Interviewer: One glutamate stands out on a helix of the target, an HPt domain-containing protein from Legionella, because four light-chain residues of the starting antibody crowd around it. The binder is an Fv with a heavy chain (VH) and a light chain (VL), each numbered sequentially.
Target sequence: MTNSSTPNPSKNAQIFVPEEDLPANEEDLFKLSSFLILDTSEAIKFTLTEDMLAETLTLMLDSLSDEVTKMKQFHAQGDWEKTQAMAHKIKGGCVYVGTIRMKMACQYFERYWKAGHTDLLEKLYQQVLDTIEESIILIEKWRNNKQNS
Starting design: VH: DVQLQESGPSLVKPSQTLSLTCSVTGDSIKNQLWSWIRKFPGNRLEYMGFVLNEDITDYNPSLKSRISITRDTSKNQYYLDLNSVTTEDTATYYCANSVKQYWGQGTLVTVSA VL: DIVLTQSPATLSVTPGNSVSLSCRASQSIHFFLHWYQQKSHESPRLLIKYINSLESGIPSRFSGSGSGTDFTLSINSVETEDFGMYFCQQSLLVKFTFGGGTKLEIK

Here is the predicted structure of the unmutated complex.
Amino acid sequence: MTNSSTPNPSKNAQIFVPEEDLPANEEDLFKLSSFLILDTSEAIKFTLTEDMLAETLTLMLDSLSDEVTKMKQFHAQGDWEKTQAMAHKIKGGCVYVGTIRMKMACQYFERYWKAGHTDLLEKLYQQVLDTIEESIILIEKWRNNKQNS
Amino acid sequence: DVQLQESGPSLVKPSQTLSLTCSVTGDSIKNQLWSWIRKFPGNRLEYMGFVLNEDITDYNPSLKSRISITRDTSKNQYYLDLNSVTTEDTATYYCANSVKQYWGQGTLVTVSA
Amino acid sequence: DIVLTQSPATLSVTPGNSVSLSCRASQSIHFFLHWYQQKSHESPRLLIKYINSLESGIPSRFSGSGSGTDFTLSINSVETEDFGMYFCQQSLLVKFTFGGGTKLEIK
């Protein structure tokens, strides 16, 4: 349960992986507005073109419904380990497409569970769902503007 | 706690511009989706649009030629401007963060000669 | 455009009985379906997010179910405070869409 809950290594290695660690204050777990919902400028550095980004985002959206469905099923079963494992999988899909806020929401949920904490798991899970919603809204708006221009 | 409060006129004449302000306390409005929603006398709810920032806004197509949603982060406020109103624009107007589910109390605006 | 069709338009119920309210989407909205309650002279109140996630402070007699295009709000053992308007809302496509509402009233 607490195999990744040793804050000393994370604190001591802060300069190497700061965005993957938990914030120092628990209240900061829910201050995601400092992260962009969708950063297409950064994502295009990986996909090289807007057309390739649009296609990659379409593929992510197509898979995301099934992933969230499974995550909600595990959540309904009370299985936090499998719930956060789905969030980890969703996070993996965010790495190259600019959905920064969703990535951070998934990361905070996963790391909080791996640290052995339980009190905020439900709120962190709902935050993951909220950031998925925000991300889809912005992705659809970006794609629609691109098609109409 | 986050609170939203609408302010502006309760009566607007046809052909004028309806201008409303939403004041947000308890959180910064930066990098969040801030919406306007209205409820008509027949209890129908209509999404009007959102603002994220100066470059990213969304408007209901039925309103898009008449609507503008803007913000002022220094005042932590965002605004609705609806041009060329008619009596069909009479409604209760709500500001909201639809994703996080913060809603204002609503303000009734009547459009009448 | 996505159309959300709620049925019935009005549902009369005796307190203590259970009811189900329907919302049907004109195309799949996956899990992006939310339920609101609105009582007279009040702002809409979120009951359920993402089909079946009950909001904090909402009584457990409320539940949601469904998938894709067909969604149901269930109220087990209706109480007098539950009477009012109920709306479904989708957030999948950029244009947020509300259903036309179901009025829950005392029989």
Which glutamate is it, and what surrounds it?

Designer: It is the target's E133. VL F32 rests against it, while VL H34, Y50 and S91 hydrogen-bond to it. Nearby, VL K49 forms a salt bridge with the target's D130. The heavy chain covers the greasy I137 and L138, and VH D58 pairs with the target's K141. Both the structures and the outcomes here are computed estimates, and no experiment has tested the binding.

Interviewer: The first mutation pair is VH N31Q/Q32T. What do the old residues do, and how does the design fare?

Designer: The N31 side chain hydrogen-bonds to the backbone of the target's S33, and its own backbone bonds to R101. Q32 rests against S33. The double mutant comes out far behind in the prediction, so the start remains the running best. Neither new residue is placed with confidence. Q31 is longer than asparagine and may not fit the same space, but the pair cannot be separated.

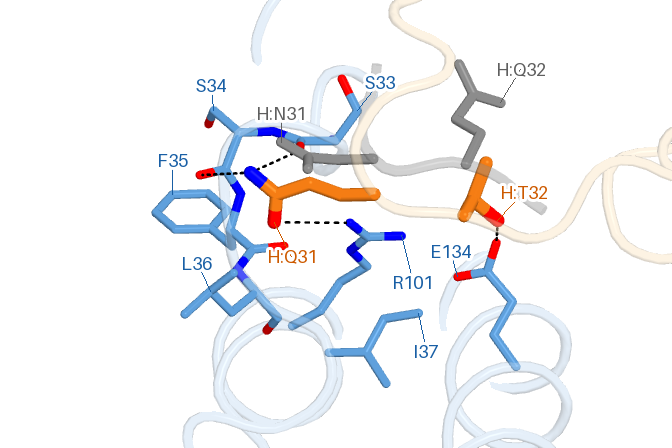
VH N31Q/Q32T near the target's S33 and R101, with the old side chains in gray, the new ones in orange and the target's residues in blue. Here and below, any dashes link polar atoms that lie close in one sampled model; the text goes by what most predictions agree on, which may be fewer bonds.

Interviewer: Next is VH N31G/VH I56L/VL N52S. What is at stake?

Designer: N31 has the S33 and R101 bonds just described, I56 lies against the target's L138 and K141, and the VL N52 side chain hydrogen-bonds to K72. In the prediction, this design also comes out far behind, and the running best stays. None of the three new residues has a dependable position, so the contacts don't say which mutation does the harm.

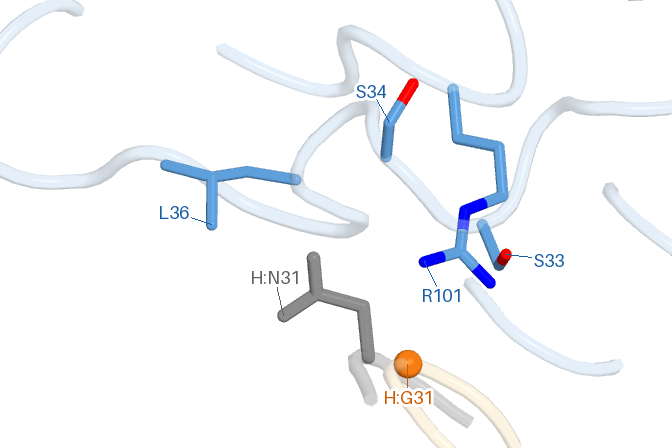
VH N31G beside the target's S33 and R101.

Interviewer: Now a single mutation in the light chain, VL L92A. What does the leucine contribute?

Designer: Little that is visible: it only grazes the target's I136. The mutant comes out ahead in the prediction and becomes the running best. A92 grazes I136 and E140, while VH L33 gives up its contact with L138. Alanine is smaller, and trimming a side chain that does so little probably costs little, but the contacts don't explain the gain itself.

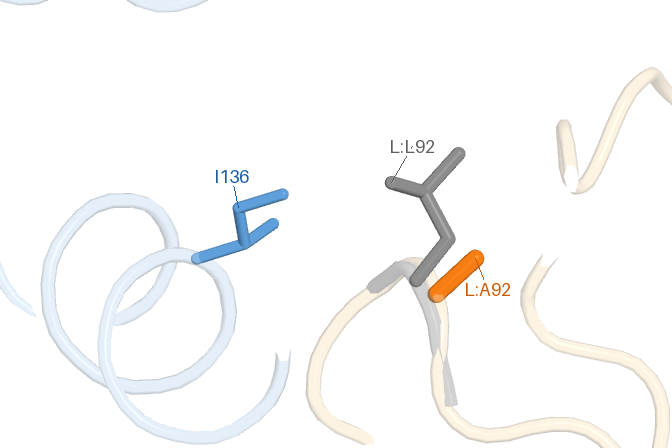
VL L92A near the target's I136.

Interviewer: With A92 in place, consider VH L52P/VL Y50F.

Designer: L52 lightly touches the target's I37 and L138. Y50 does far more: its side chain hydrogen-bonds to the backbone of L129 and D130 and to the side chains of D130 and E133, its backbone bonds to K72, and its ring rests on L129 and E133. The pair comes out far behind in the prediction and is dropped. P52 still meets L138, and F50 keeps the K72 bond and the ring contacts. Phenylalanine has no hydroxyl, though, and the side-chain hydrogen bonds disappear. That loss is a likely contributor, though L52P may share the blame.

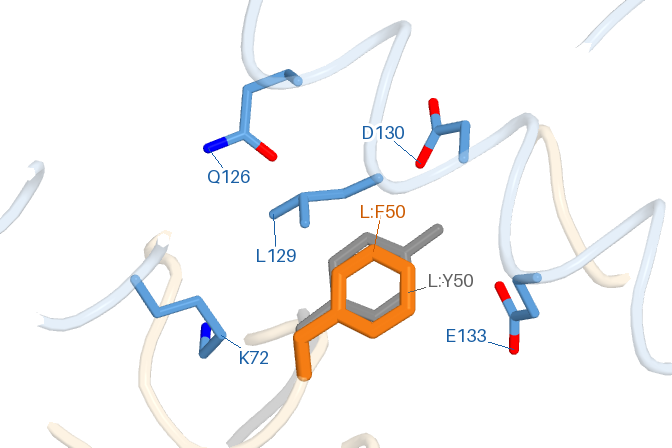
VL Y50F among the target's K72, L129, D130 and E133.

Interviewer: What about VH I56P?

Designer: I56 rests against the target's K141. Behind is where this one comes out in the prediction, so the running best is unchanged. P56 makes a backbone hydrogen bond to K141, but the T57 backbone bond and the D58 salt bridge to that same lysine both vanish. Losing the charge pairing is the likelier cost.

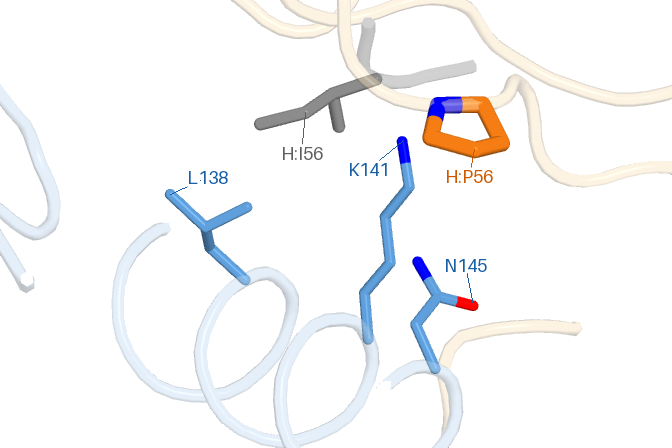
VH I56P near the target's L138 and K141.

Interviewer: Then VH V99I/VL L93T, one mutation in each chain.

Designer: V99 sits against the target's D130 and E134, and L93 has no steady contact. Together the mutations come out ahead in the prediction, and both are carried forward. I99 keeps the old contacts and adds E133, while T93 just brushes E140. VL V94 also gains contact with I137 and a backbone hydrogen bond to E140. Isoleucine is larger than valine and can cover more surface, which may help, but the share owed to each mutation is unknown.

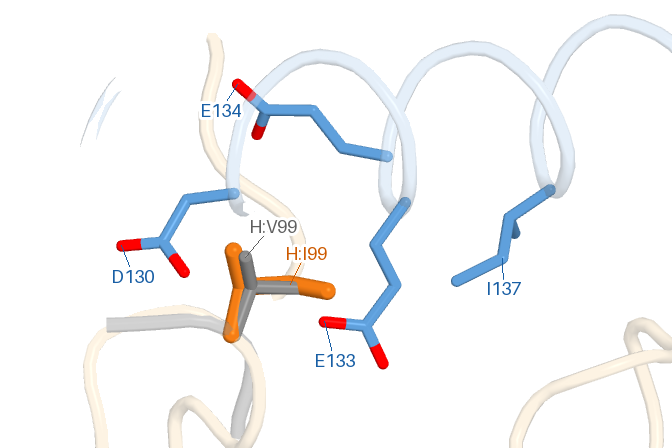
VH V99I beside the target's D130, E133 and E134.

Interviewer: How does VH L52Y compare on that background?

Designer: L52 lies on the target's L138. The tyrosine design comes out level in the prediction, so it does not replace the running best. Y52 reaches both I37 and L138, while VL V94 loses its backbone bond to E140 and its contact with K141. The larger aromatic ring covers more here, and the losses in the light chain may cancel that out.

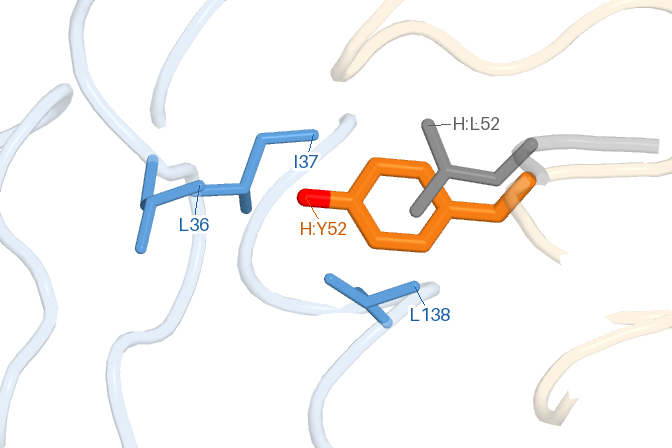
VH L52Y near the target's I37 and L138.

Interviewer: The next design combines VH N31G/VH T57I/VL V94H. What are those residues doing beforehand?

Designer: N31 bonds to S33 through its side chain and to R101 through its backbone. T57 uses its backbone to reach K141. V94 touches I137, E140 and K141 and has a backbone bond to E140. The prediction puts the triple mutant ahead, and it becomes the running best. G31 keeps only the R101 bond, I57 keeps its K141 bond, and H94 merely grazes I137 and N144. Bonds made by the backbone can survive a side-chain change, which may be why R101 and K141 stay engaged. The contacts don't explain the improvement, nor which mutation drives it.

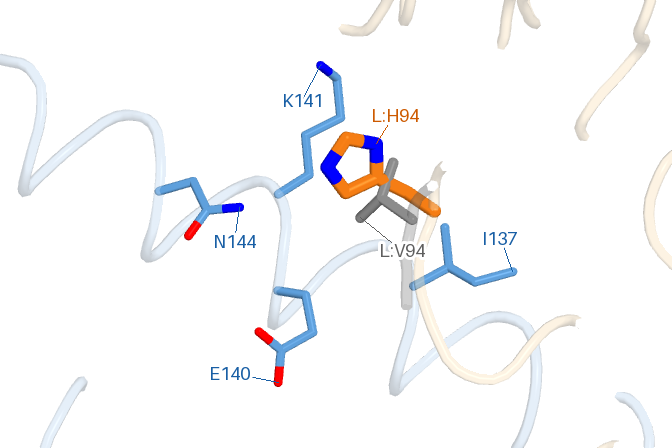
VL V94H near the target's I137, E140, K141 and N144.

Interviewer: VH D58E keeps the charge and adds length. What follows?

Designer: D58 both rests against the target's K141 and forms a salt bridge with it. The longer acid comes out behind in the prediction, and D58 stays. E58 retains the salt bridge but not the close packing, and VH L33 loses L138. The extra length probably fits less snugly against the lysine.

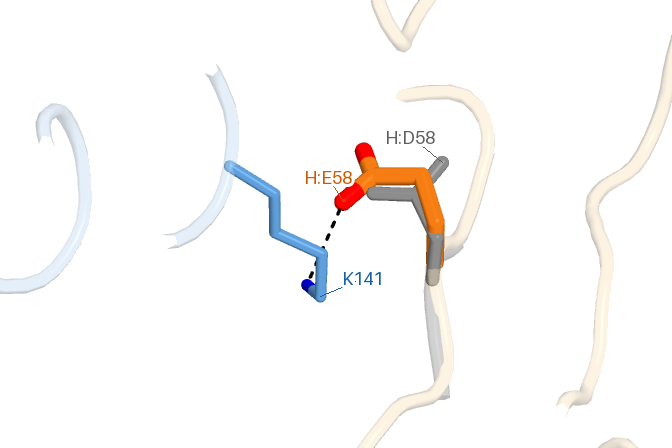
VH D58E facing the target's K141.

Interviewer: And VH Q32R, on its own?

Designer: Q32 only skims the target's S33. Although R32 makes fuller contact with S33, the design comes out behind in the prediction and is not kept. Elsewhere, I99 loses E134 and VL K49 loses its salt bridge with E133. The contact gained by the larger side chain probably doesn't repay those losses.

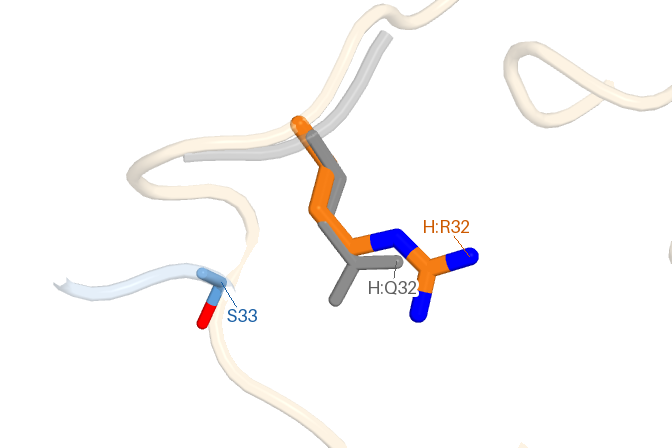
VH Q32R beside the target's S33.

Interviewer: Back to position 99, with VH I99L.

Designer: I99 rests against the target's D130, E133 and E134. Leucine comes out behind in the prediction, leaving isoleucine in the running best. L99 only grazes D130 and E133, and the K49 salt bridge with E133 is lost again. The two residues are equal in size but branch differently, so shape is the probable issue.

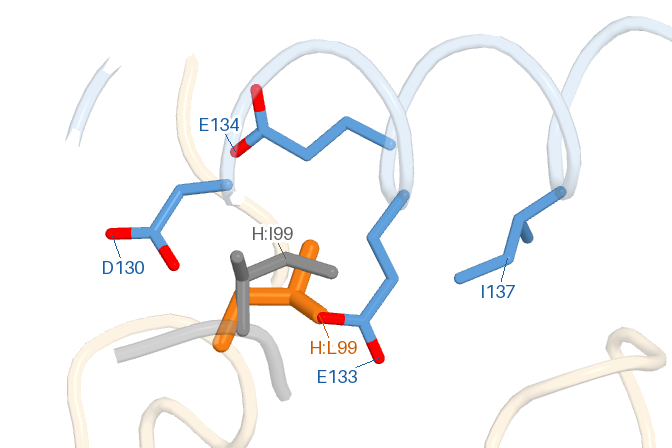
VH I99L near the target's D130, E133 and E134.

Interviewer: Next, VH K30A/Q32R. Do these two residues matter much before the change?

Designer: Each just brushes the target's S33. The pair comes out behind in the prediction, and the running best holds. A30 still brushes S33. R32 rests on S33 and gains a salt bridge with E134, but it also sits close to R101, which carries the same charge. I99 loses E133 and E134, and L33 loses L138. Repulsion from R101 may offset part of what the new salt bridge offers.

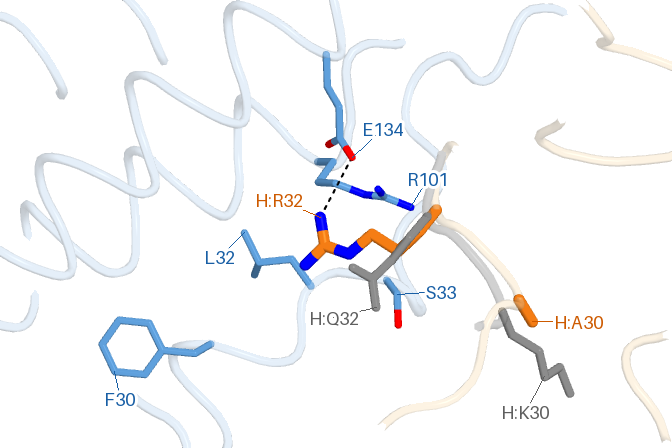
VH K30A/Q32R near the target's S33, R101 and E134.

Interviewer: And VH Q32R/L33I?

Designer: Q32 grazes S33, while L33 rests against the target's L138. This design, too, is behind in the prediction and goes no further. R32 skims the target's F30 and S33, and I33 only skims L138. I99 loses E133 and E134, and K49 loses E133. Since Q32R already falls behind alone, the effect of L33I can't be isolated, though its weaker hold on L138 is unlikely to help.

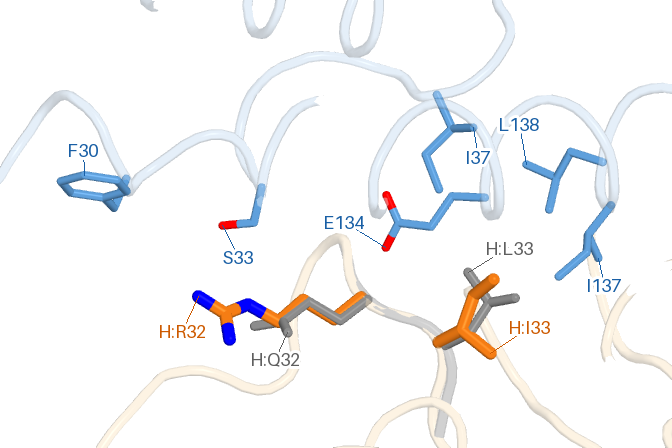
VH Q32R/L33I near the target's F30, S33 and L138.

Interviewer: What does VH I99M do?

Designer: It replaces the isoleucine that contacts D130, E133 and E134. Methionine comes out behind in the prediction, so I99 remains. M99 reaches E133, E134 and I137 but leaves D130, and K49 loses its salt bridge with E133. As with leucine, that lost charge pairing is a plausible cost.

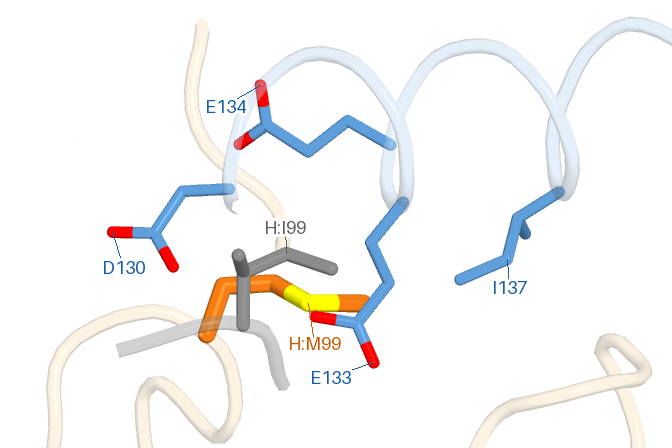
VH I99M near the target's D130, E133, E134 and I137.

Interviewer: That is the last mutation. Which design stands at the end?

Designer: The one carrying VH N31G/T57I/V99I and VL L92A/L93T/V94H. It comes out far ahead of the start in the prediction.
Final design: VH: DVQLQESGPSLVKPSQTLSLTCSVTGDSIKGQLWSWIRKFPGNRLEYMGFVLNEDIIDYNPSLKSRISITRDTSKNQYYLDLNSVTTEDTATYYCANSIKQYWGQGTLVTVSA VL: DIVLTQSPATLSVTPGNSVSLSCRASQSIHFFLHWYQQKSHESPRLLIKYINSLESGIPSRFSGSGSGTDFTLSINSVETEDFGMYFCQQSATHKFTFGGGTKLEIK

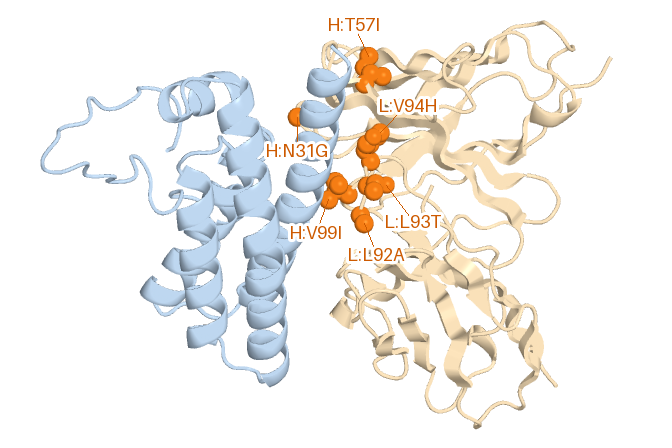
The whole final complex, with the target in pale blue, the binder in pale orange and the side chains that differ from the start as orange spheres.

Interviewer: So what does this target want from a binder?

Designer: The predictions favor charge and polarity against its acidic patch, D130 and E133. VL K49 supplies the positive charge, and VL Y50, H34 and S91 supply hydrogen bonds. Y50 is best kept as tyrosine, though its one replacement came alongside L52P. At VH 99, isoleucine is favored over leucine and methionine, and probably over valine, which was replaced only in a pair.

K141 wants a negative charge at the length of aspartate, so VH D58 is preferred to glutamate, and proline at VH 56 is best avoided. I137 and L138 want greasy cover from VH L33, F50 and L52, and tyrosine at 52 does about as well. On the VL side, N52 bonds to K72.

Near S33 and R101, the predictions disfavor arginine at VH 32 in every combination tried. Glycine at VH 31 is harder to read, since it appears in one design that falls far behind and another that moves ahead. At VL 92, a small alanine is favored. The benefits of T93, H94 and VH I57 remain tied to their partners. Many of the residues that carry the interface, including VL F32, H34 and K49, are never varied, so their importance is inferred from contacts alone.